# Mutating a minibinder against a type 11 methyltransferase

The target was a type 11 methyltransferase from Cystobacterineae.

Target sequence: MSSPAETYLRDFHRRLPGVTSREFGGAPVWRNGEGHPSSYSLLESEVPRGEAPLVVLDLACGDGHLLELLARRHQRGLSLLGIDLSEHELAAARTRLKDAATLTHGRAQSLPYPEASVDLVLSHLAFMLMDDVETVLSELRRVLKPTGRVSMVIGGGPLRNEAFDQYLRLLRPVLATTPNAPLPLGDPRVRTSEGLAELFRDFTELHIQNLEVQGDGPPELVWDSLTRTYDADRLSESARDALEADFLRAVEPLRLADGTLPFRWSMRQVTATRP

Starting binder sequence: MTEKEIEDRMVDAYMRAMDEDGLTPSKRRAILQDMQDEYAAENPGLADNLFAVYRSAIIRAYRRAYK

Structure prediction before any mutation:
């Protein structure tokens, strides 16, 4: 029996397949002031080049975008594994990847891989949504080889700026009158460096790096991106339409010369080593 | 149809929608979402890419309007 959070996430991704890779797959990212093609490319770059056999697992692989980046290397030593909770996302991943990766429908809390069989675990915008992260990390520690590594990109939300301030100002009263309580997704410890240190206490070499992800765009696409979050999914269509006109009016003075709004997402890259 | 042909038509449609008095941004996007659905049905091999095409079309319309 799936938890309420798992049931919601499967339904969300059935309704909006590939939403994460479509939103972020081509969005430039900055880490330590240096630009990269996307947050997916930062995870892809964790995989060493060469001829050595490597087993790489994409945890919560979605529609297979990250696995496809790795498969495009045509690196002979790579064995690519993917696992995801959503059958709909995996159907897209199977079409995209064919036989380039081994894909499994499953839960992160019960990985179908042997002890000490994986060199590297990658995960993109998933860990912050998982239930029972203690069990997830225990499974990661079990399947990783000694000195194997995990690298995850987790979401911190929008970077604070004037456009986001207007969004929050307009959204907050509507949420206050919305009859449905927010569905609790994920463990709040994932949201802070102290919480991550506690969660990853059985790993070594924990590093947390802040990422800024390009989100500039036409005001209605910035609005659309903000409302495609799990938190915002609870708004009715009529509530969204009513608020959009107000948002667009409020941010009109903030538009750049090319008509777009400045906007960035904040993410974090978390890396650690299995002792 | 090709992705380029679809995108060009979406750009033109969005430019017209941006010029129409009283058309809300939600309704402008709905026009392109309907086109996305129609093109996906007519071109199954392109369906997975049409969300990116839809977004690109809106960006291109803005660049043309705000030059």
């Amino acid at each position: 029996m799936s938890s309420p959070a798992e049931t919601y996430l499967r339904d969300f991704h059935r309704r909006l397949p590939g939403v994460t890779s479509r939103e972020f797959g081509g969005a430039p990212v900055w880490r330590n002031g240096e630009g990269h093609p996307s947050s997916y490319s930062l995870l892809e770059s964790e995989v060493p080049r060469g001829e050595a056999p490597l087993v790489v697992l994409d945890l919560a692989c979605g529609d297979g975008h990250l696995l496809e980046l790795l498969a495009r290397r045509h690196q002979r030593g790579l064995s690519l594994l993917g696992i995801d909770l959503s059958e709909h996302e995996l159907a897209a991943a199977r079409t995209r990847l064919k036989d380039a990766a081994t894909l499994t429908h499953g839960r992160a809390q019960s990985l179908p891989y042997p002890e000490a069989s994986v060199d590297l675990v990658l995960s993109h915008l998933a860990f912050m949504l998982m239930d029972d992260v203690e069990t997830v990390l225990s499974e990661l520690r079990r399947v990783l080889k000694p000195t194997g590594r995990v690298s995850m990109v987790i979401g911190g939300g929008p970077l604070r700026n004037e456009a986001f301030d207007q969004y929050l100002r307009l959204l907050r009263p509507v949420l206050a009158t919305t009859p449905n309580a927010p569905l609790p997704l994920g463990d709040p410890r994932v949201r802070t460096s102290e919480g991550l240190a506690e969660l990853f206490r059985d790993f070594t070499e924990l590093h947390i790096q802040n990422l800024e992800v390009q989100g500039d765009g036409p005001p209605e696409l910035v609005w659309d991106s903000l409302t495609r979050t799990y938190d915002a999914d609870r708004l009715s269509e009529s509530a969204r339409d009513a608020l959009e006109a107000d948002f667009l009016r409020a941010v009109e003075p903030l538009r750049l010369a090319d008509g777009t709004l400045p906007f960035r997402w904040s993410m974090r890259q978390v890396t650690a080593t299995r002792p | 149809m090709t992705e380029k042909e679809i995108e060009d038509r979406m750009v033109d449609a969005y430019m017209r929608a941006m010029d129409e008095d009283g058309l809300t941004p939600s309704k402008r996007r709905a026009i392109l979402q309907d086109m996305q659905d129609e093109y996906a049905a007519e071109n199954p091999g392109l369906a997975d890419n049409l969300f990116a095409v839809y977004r690109s079309a809106i960006i291109r319309a803005y660049r043309r309007a705000y030059k």

All structures and outcomes here were computed, not measured, and real binding may differ.

## The helix 2 tip and the face of helix 3

The first variant, Ser26→Arg with Ala65→Leu, was predicted to bind more tightly than the starting binder. On binder helix 2, Ser26 had hydrogen-bonded to target Asp241, whereas the longer, positive arginine formed salt bridges with both Asp241 and Glu237. Loop position 65 made no steady target contact before or after, so charge pairing seemed the likelier cause. Both mutations entered the parent sequence, the best design so far.

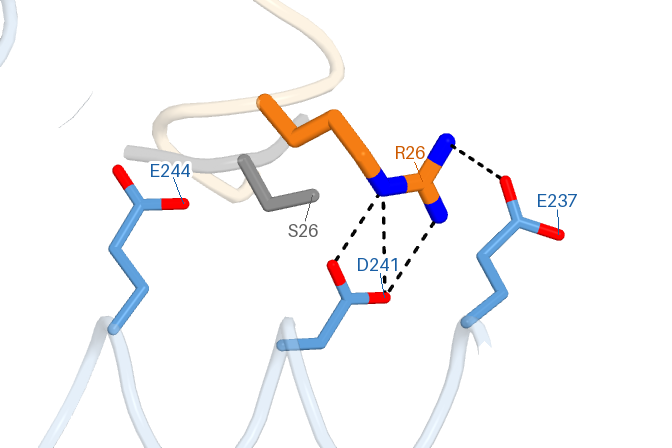
Binder Ser26→Arg, with the old side chain gray, the new one orange, and target Glu237, Asp241 and Glu244 blue. Here and below, any dashes link polar atoms that lie close in one sampled model; a bond that most other predictions lack is treated as absent in the text.

Arg55→Lys and Ile59→Thr, on helix 3, were together expected to help and were also carried forward. Arg55 had only grazed the target, but lysine rested against target Leu221, presumably using its hydrocarbon stem. The smaller Thr59 gave up Leu221 and kept target Pro218, while binder Ile58 gained packing against Pro218 and Glu220. The helix may have settled more snugly.

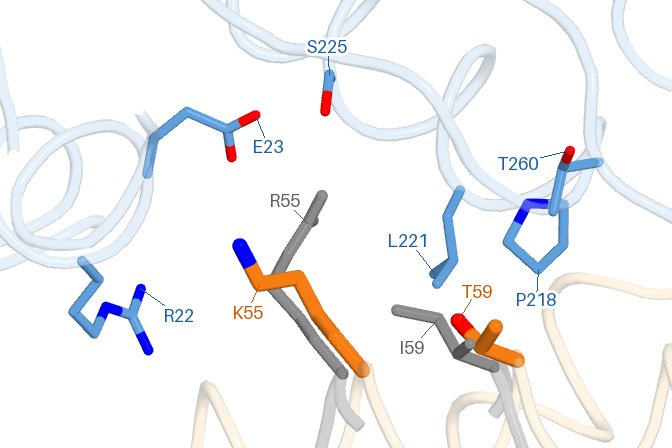
Binder Arg55→Lys and Ile59→Thr near target Glu23, Pro218, Leu221 and Ser225.

Pairing Phe51→Tyr with Tyr62→Trp left predicted binding about the same, and neither was kept. On helix 3, Tyr51 still touched target Arg22 but exchanged packing against Arg228 for a hydrogen bond to Glu23. Farther along, Trp62 preserved tyrosine's contacts with target Pro218, Pro219 and Glu220 and added Arg255. Its indole NH, like a tyrosine hydroxyl, could donate a hydrogen bond to Glu220.

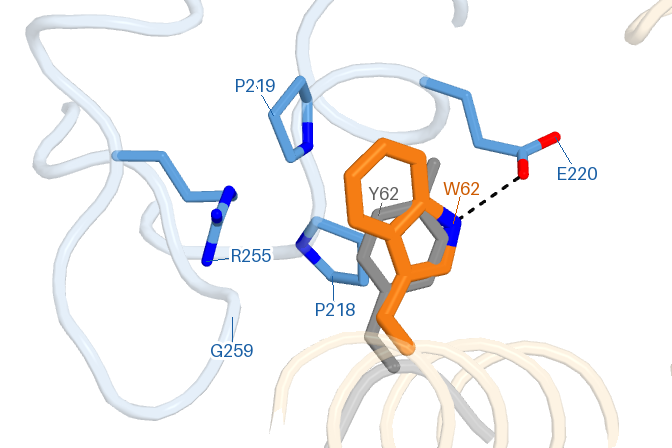
Binder Tyr62→Trp among target Pro218, Pro219, Glu220 and Arg255.

The combination of Arg26→Ile, Phe51→Ala and Tyr66→His was computed to be strongly unfavorable. Ile26 touched target Asp241 and Glu244 but could not replace arginine's salt bridges, and the short Ala51 no longer reached target Arg228. In the binder's terminal loop, His66 gained a hydrogen bond to target Arg255, apparently too little to compensate.

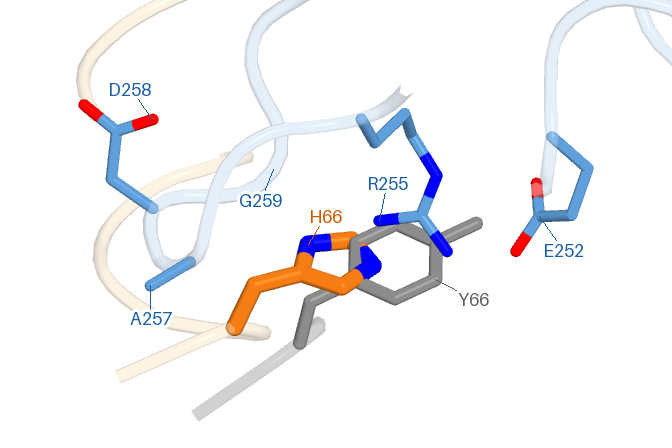
Binder Tyr66→His beside target Arg255, Asp258 and Gly259.

## The aromatic positions of helix 3

With Gln36→Met and Phe51→Tyr, expected binding was essentially unchanged, so the parent sequence stood. Gln36, on helix 2, had lacked a steady partner, and methionine only brushed target Arg22. Tyr51 again swapped target Arg228 for a hydrogen bond to Glu23, seemingly an even trade.

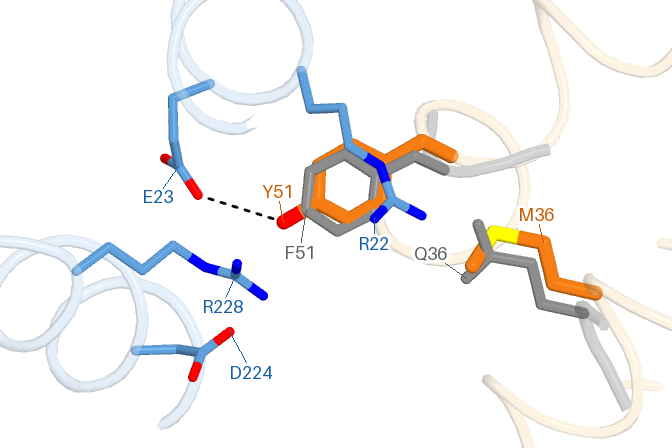
Binder Phe51→Tyr and Gln36→Met with target Arg22, Glu23 and Arg228.

A variant carrying Phe51→Tyr and Ala52→Pro was predicted to bind more weakly. Here Tyr51 lay against target Arg22 and Arg228, as phenylalanine had, and position 52 remained out of steady contact. Proline lacks the backbone NH that helices use, so it may have disturbed helix 3, whose Ile58 lost contact with target Glu220.

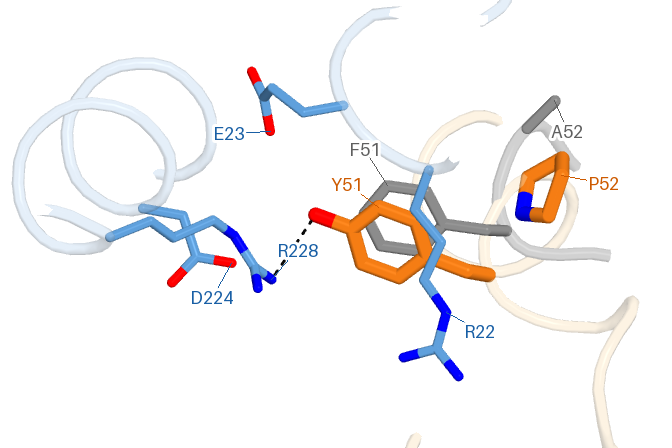
Binder Phe51→Tyr and Ala52→Pro with target Arg22, Glu23 and Arg228.

Thr24→Ile together with Tyr62→Trp was expected to hurt. In the loop before helix 2, Ile24 made a new contact with target Asp241, while Trp62 kept the hydrogen bond to target Glu220 and reached Leu248 and Arg255. Binder Ile58, however, lost its packing against target Pro218 and Glu220. The added bulk may have cost a better fit nearby.

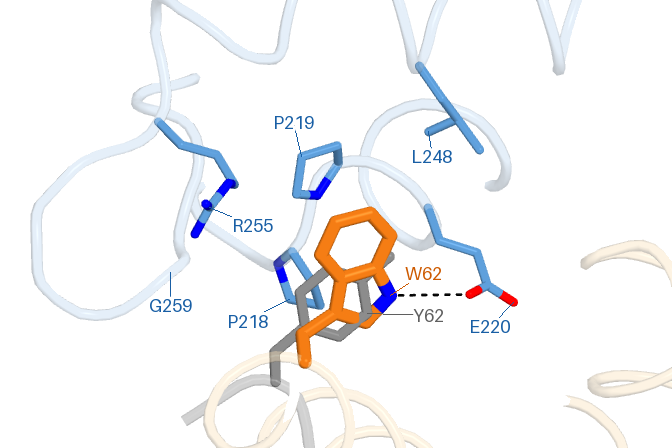
Binder Tyr62→Trp with target Pro218, Glu220, Leu248 and Arg255.

## Around target Glu220 and Leu221

For Arg29→Val with Tyr62→Phe, the computed effect was highly unfavorable. In the parent sequence, Arg29 on helix 2 formed salt bridges with target Glu220 and Glu244, and Tyr62 hydrogen-bonded to Glu220. The variant could not be placed reliably on the target, leaving its contacts unknown, but neither replacement had the polar group those interactions required.

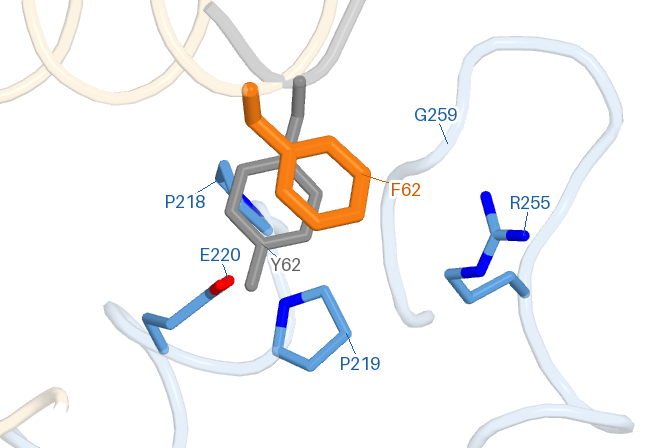
Binder Tyr62→Phe shown with target Pro218, Pro219 and Glu220.

After Gln36→Glu and Lys55→Glu, the binder was predicted to bind more weakly. Position 36 still had no steady partner, and Glu55 lay against target Leu221 as lysine had, so these contacts did not explain the result. Making the binder more negative near an acidic surface was a plausible cause.

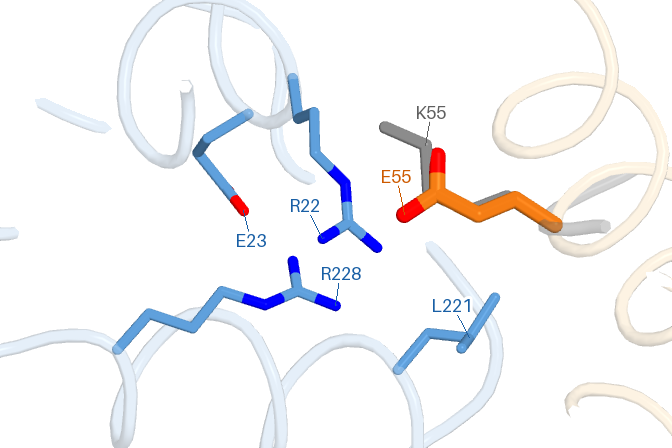
Binder Lys55→Glu near target Glu23, Leu221 and Arg228.

Arg29→Glu plus Ile58→Val was expected to hurt badly. With its charge reversed, position 29 lost its salt bridges to target Glu220 and Glu244, probably through repulsion. The shorter Val58 kept target Pro218 and Leu221 but lost Glu220. The whole binder shifted, and Tyr14 on its first helix lost a hydrogen bond to Glu220 as well.

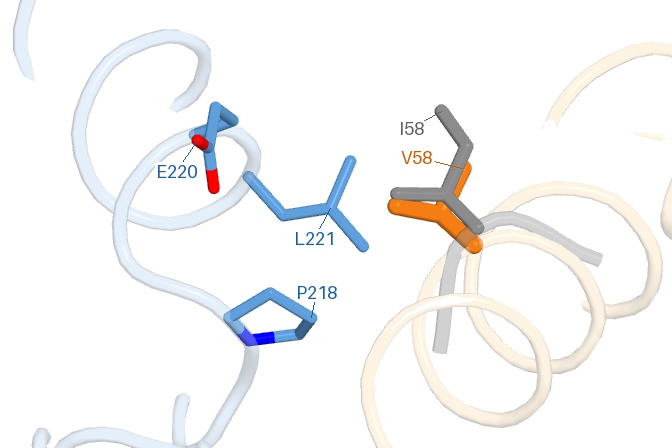
Binder Ile58→Val beside target Pro218, Glu220 and Leu221.

The helix 3 mutations Phe51→Leu, Thr59→Val and Arg63→Glu were jointly computed to be unfavorable. Leu51 only skimmed target Arg22 and Arg228, where the aromatic ring had packed, and Val59 scarcely reached target Pro218. Glu63 lost arginine's faint contact with target Asp258. Looser packing may have contributed, as may the lost salt bridge between binder Arg29 and target Glu220.

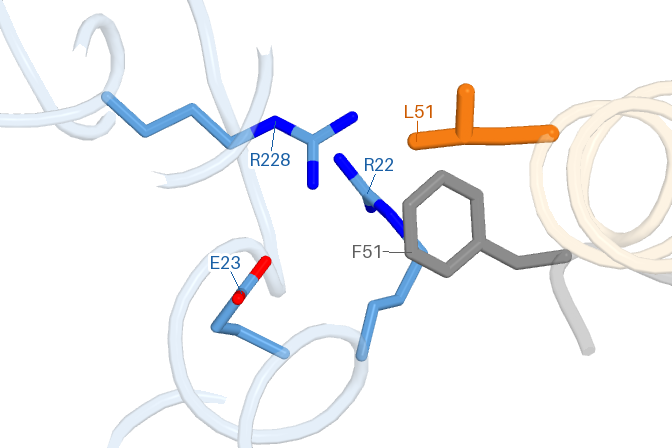
Binder Phe51→Leu with target Arg22, Glu23 and Arg228.

The variant with Tyr14→Met, Pro25→Leu and Tyr62→Asp was predicted to bind far more weakly. Both tyrosines had hydrogen-bonded to target Glu220, and Pro25 had nestled against target Glu244 and Leu248. No trustworthy arrangement of the complex emerged. Removing both donors and adding an acid near Glu220 was a likely problem, although no single mutation could be blamed.

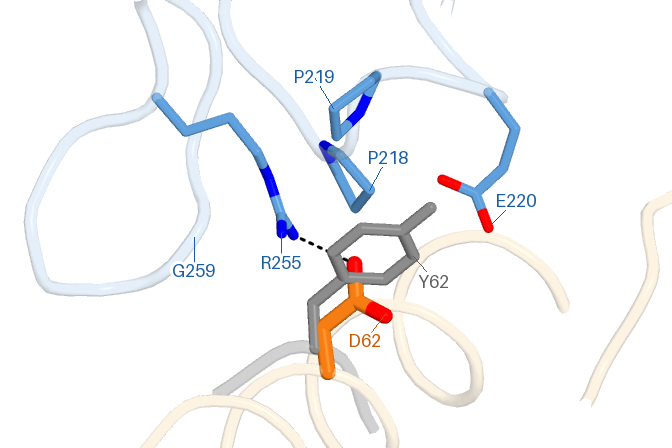
Binder Tyr62→Asp shown with target Pro218, Pro219 and Glu220.

## The binder's loops and adjoining helices

Combining Thr24→Ile, Phe51→Tyr and Tyr66→Arg was computed to be favorable, and all three joined the parent sequence. Ile24 leaned on target Asp241 and Tyr51 hydrogen-bonded to target Glu23. Arg66 lost tyrosine's contact with target Arg255 and found no steady replacement, but the backbone of binder Tyr62 gained a hydrogen bond to Arg255, and binder Arg28 paired with target Glu220. Ile24 and Tyr51 had each appeared in variants without a predicted gain, so the benefit may have come from Arg66 or from the combination.

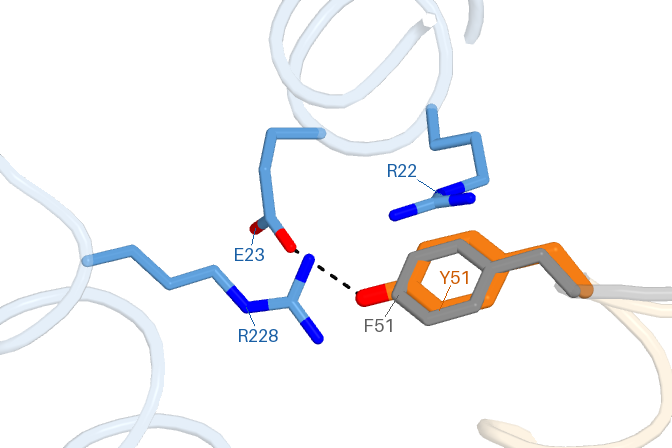
Binder Phe51→Tyr beside target Arg22, Glu23 and Arg228.

In this new parent sequence, Arg26→Ser with Tyr62→Phe was expected to hurt greatly. Ser26 offered a hydrogen bond to target Asp241 in place of salt bridges to Glu237 and Asp241. Phe62 still covered target Pro218 and Pro219 but, lacking a hydroxyl, lost the hydrogen bond to Glu220. Its backbone bond to target Arg255 disappeared too. The remaining ring contacts apparently could not offset these combined losses.

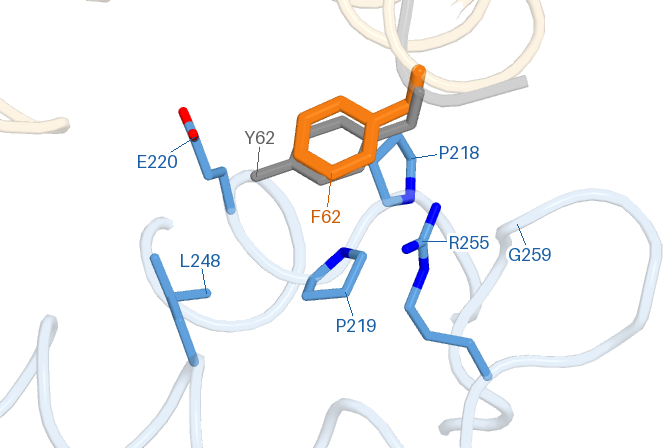
Binder Tyr62→Phe among target Pro218, Pro219, Glu220 and Arg255.

Arg26→Lys and Lys67→Gln gave a variant predicted to bind more weakly. Lys26 retained the salt bridges to target Glu237 and Asp241, although neighboring binder residues Ile24 and Pro25 lost some packing. At the binder's C terminus, Lys67 had hydrogen-bonded to the backbone of target Glu252, Pro253 and Arg255, whereas glutamine bonded only to Glu252. Either mutation could have been responsible.

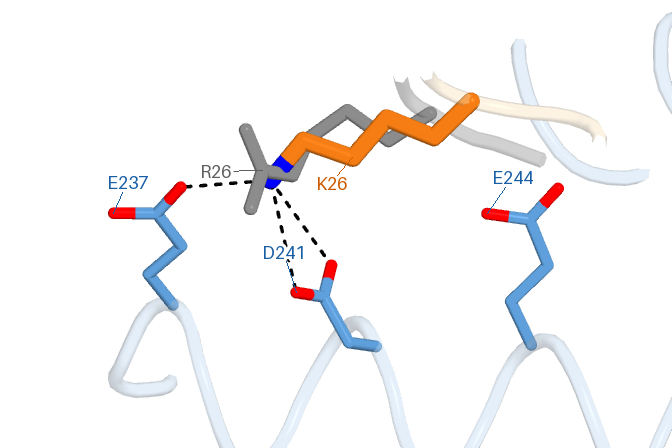
Binder Arg26→Lys near target Glu237, Asp241 and Glu244.

## The whole interface

The best design carried Thr24→Ile, Ser26→Arg, Phe51→Tyr, Arg55→Lys, Ile59→Thr, Ala65→Leu and Tyr66→Arg. It was predicted to bind far more tightly than the starting binder, with a confidently modelled interface.

Final binder sequence: MTEKEIEDRMVDAYMRAMDEDGLIPRKRRAILQDMQDEYAAENPGLADNLYAVYKSAITRAYRRLRK

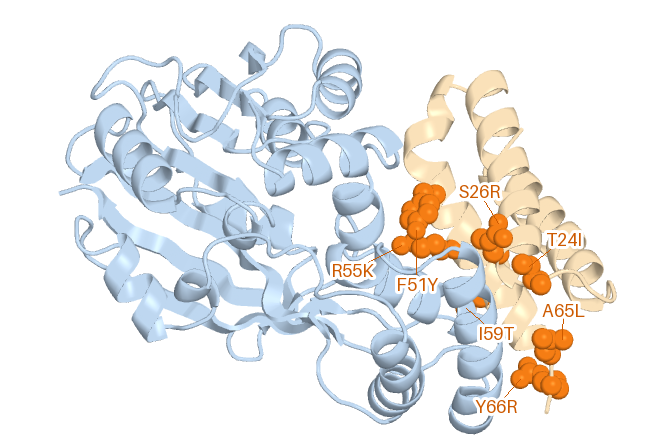
The final complex, with the target pale blue, the binder pale orange, and side chains that differ from the start as orange spheres.

The predictions favored long, positive side chains facing the target's acids: binder Arg26 at Glu237 and Asp241, and binder Arg29 at Glu220 and Glu244. Target Glu220 appeared to be the hub, also pairing with binder Arg28 and accepting hydrogen bonds from binder Tyr14 and Tyr62. Position 62 seemed to need an aromatic hydrogen-bond donor, with tryptophan offering no evident advantage over tyrosine.

Around that hub, the favored binder placed Pro25 against target Leu248, and Lys55, Ile58 and Thr59 over the target's Pro218 and Leu221 patch. It also kept an aromatic ring at position 51 against target Arg22, and Lys67 within reach of the target backbone.

The predictions disfavored variants that added acidic residues, put proline at position 52 in helix 3, shrank position 51, or removed the arginines and hydrogen-bond donors serving the target's acids. Because mutations were always made in groups, these preferences remained inferences about each position.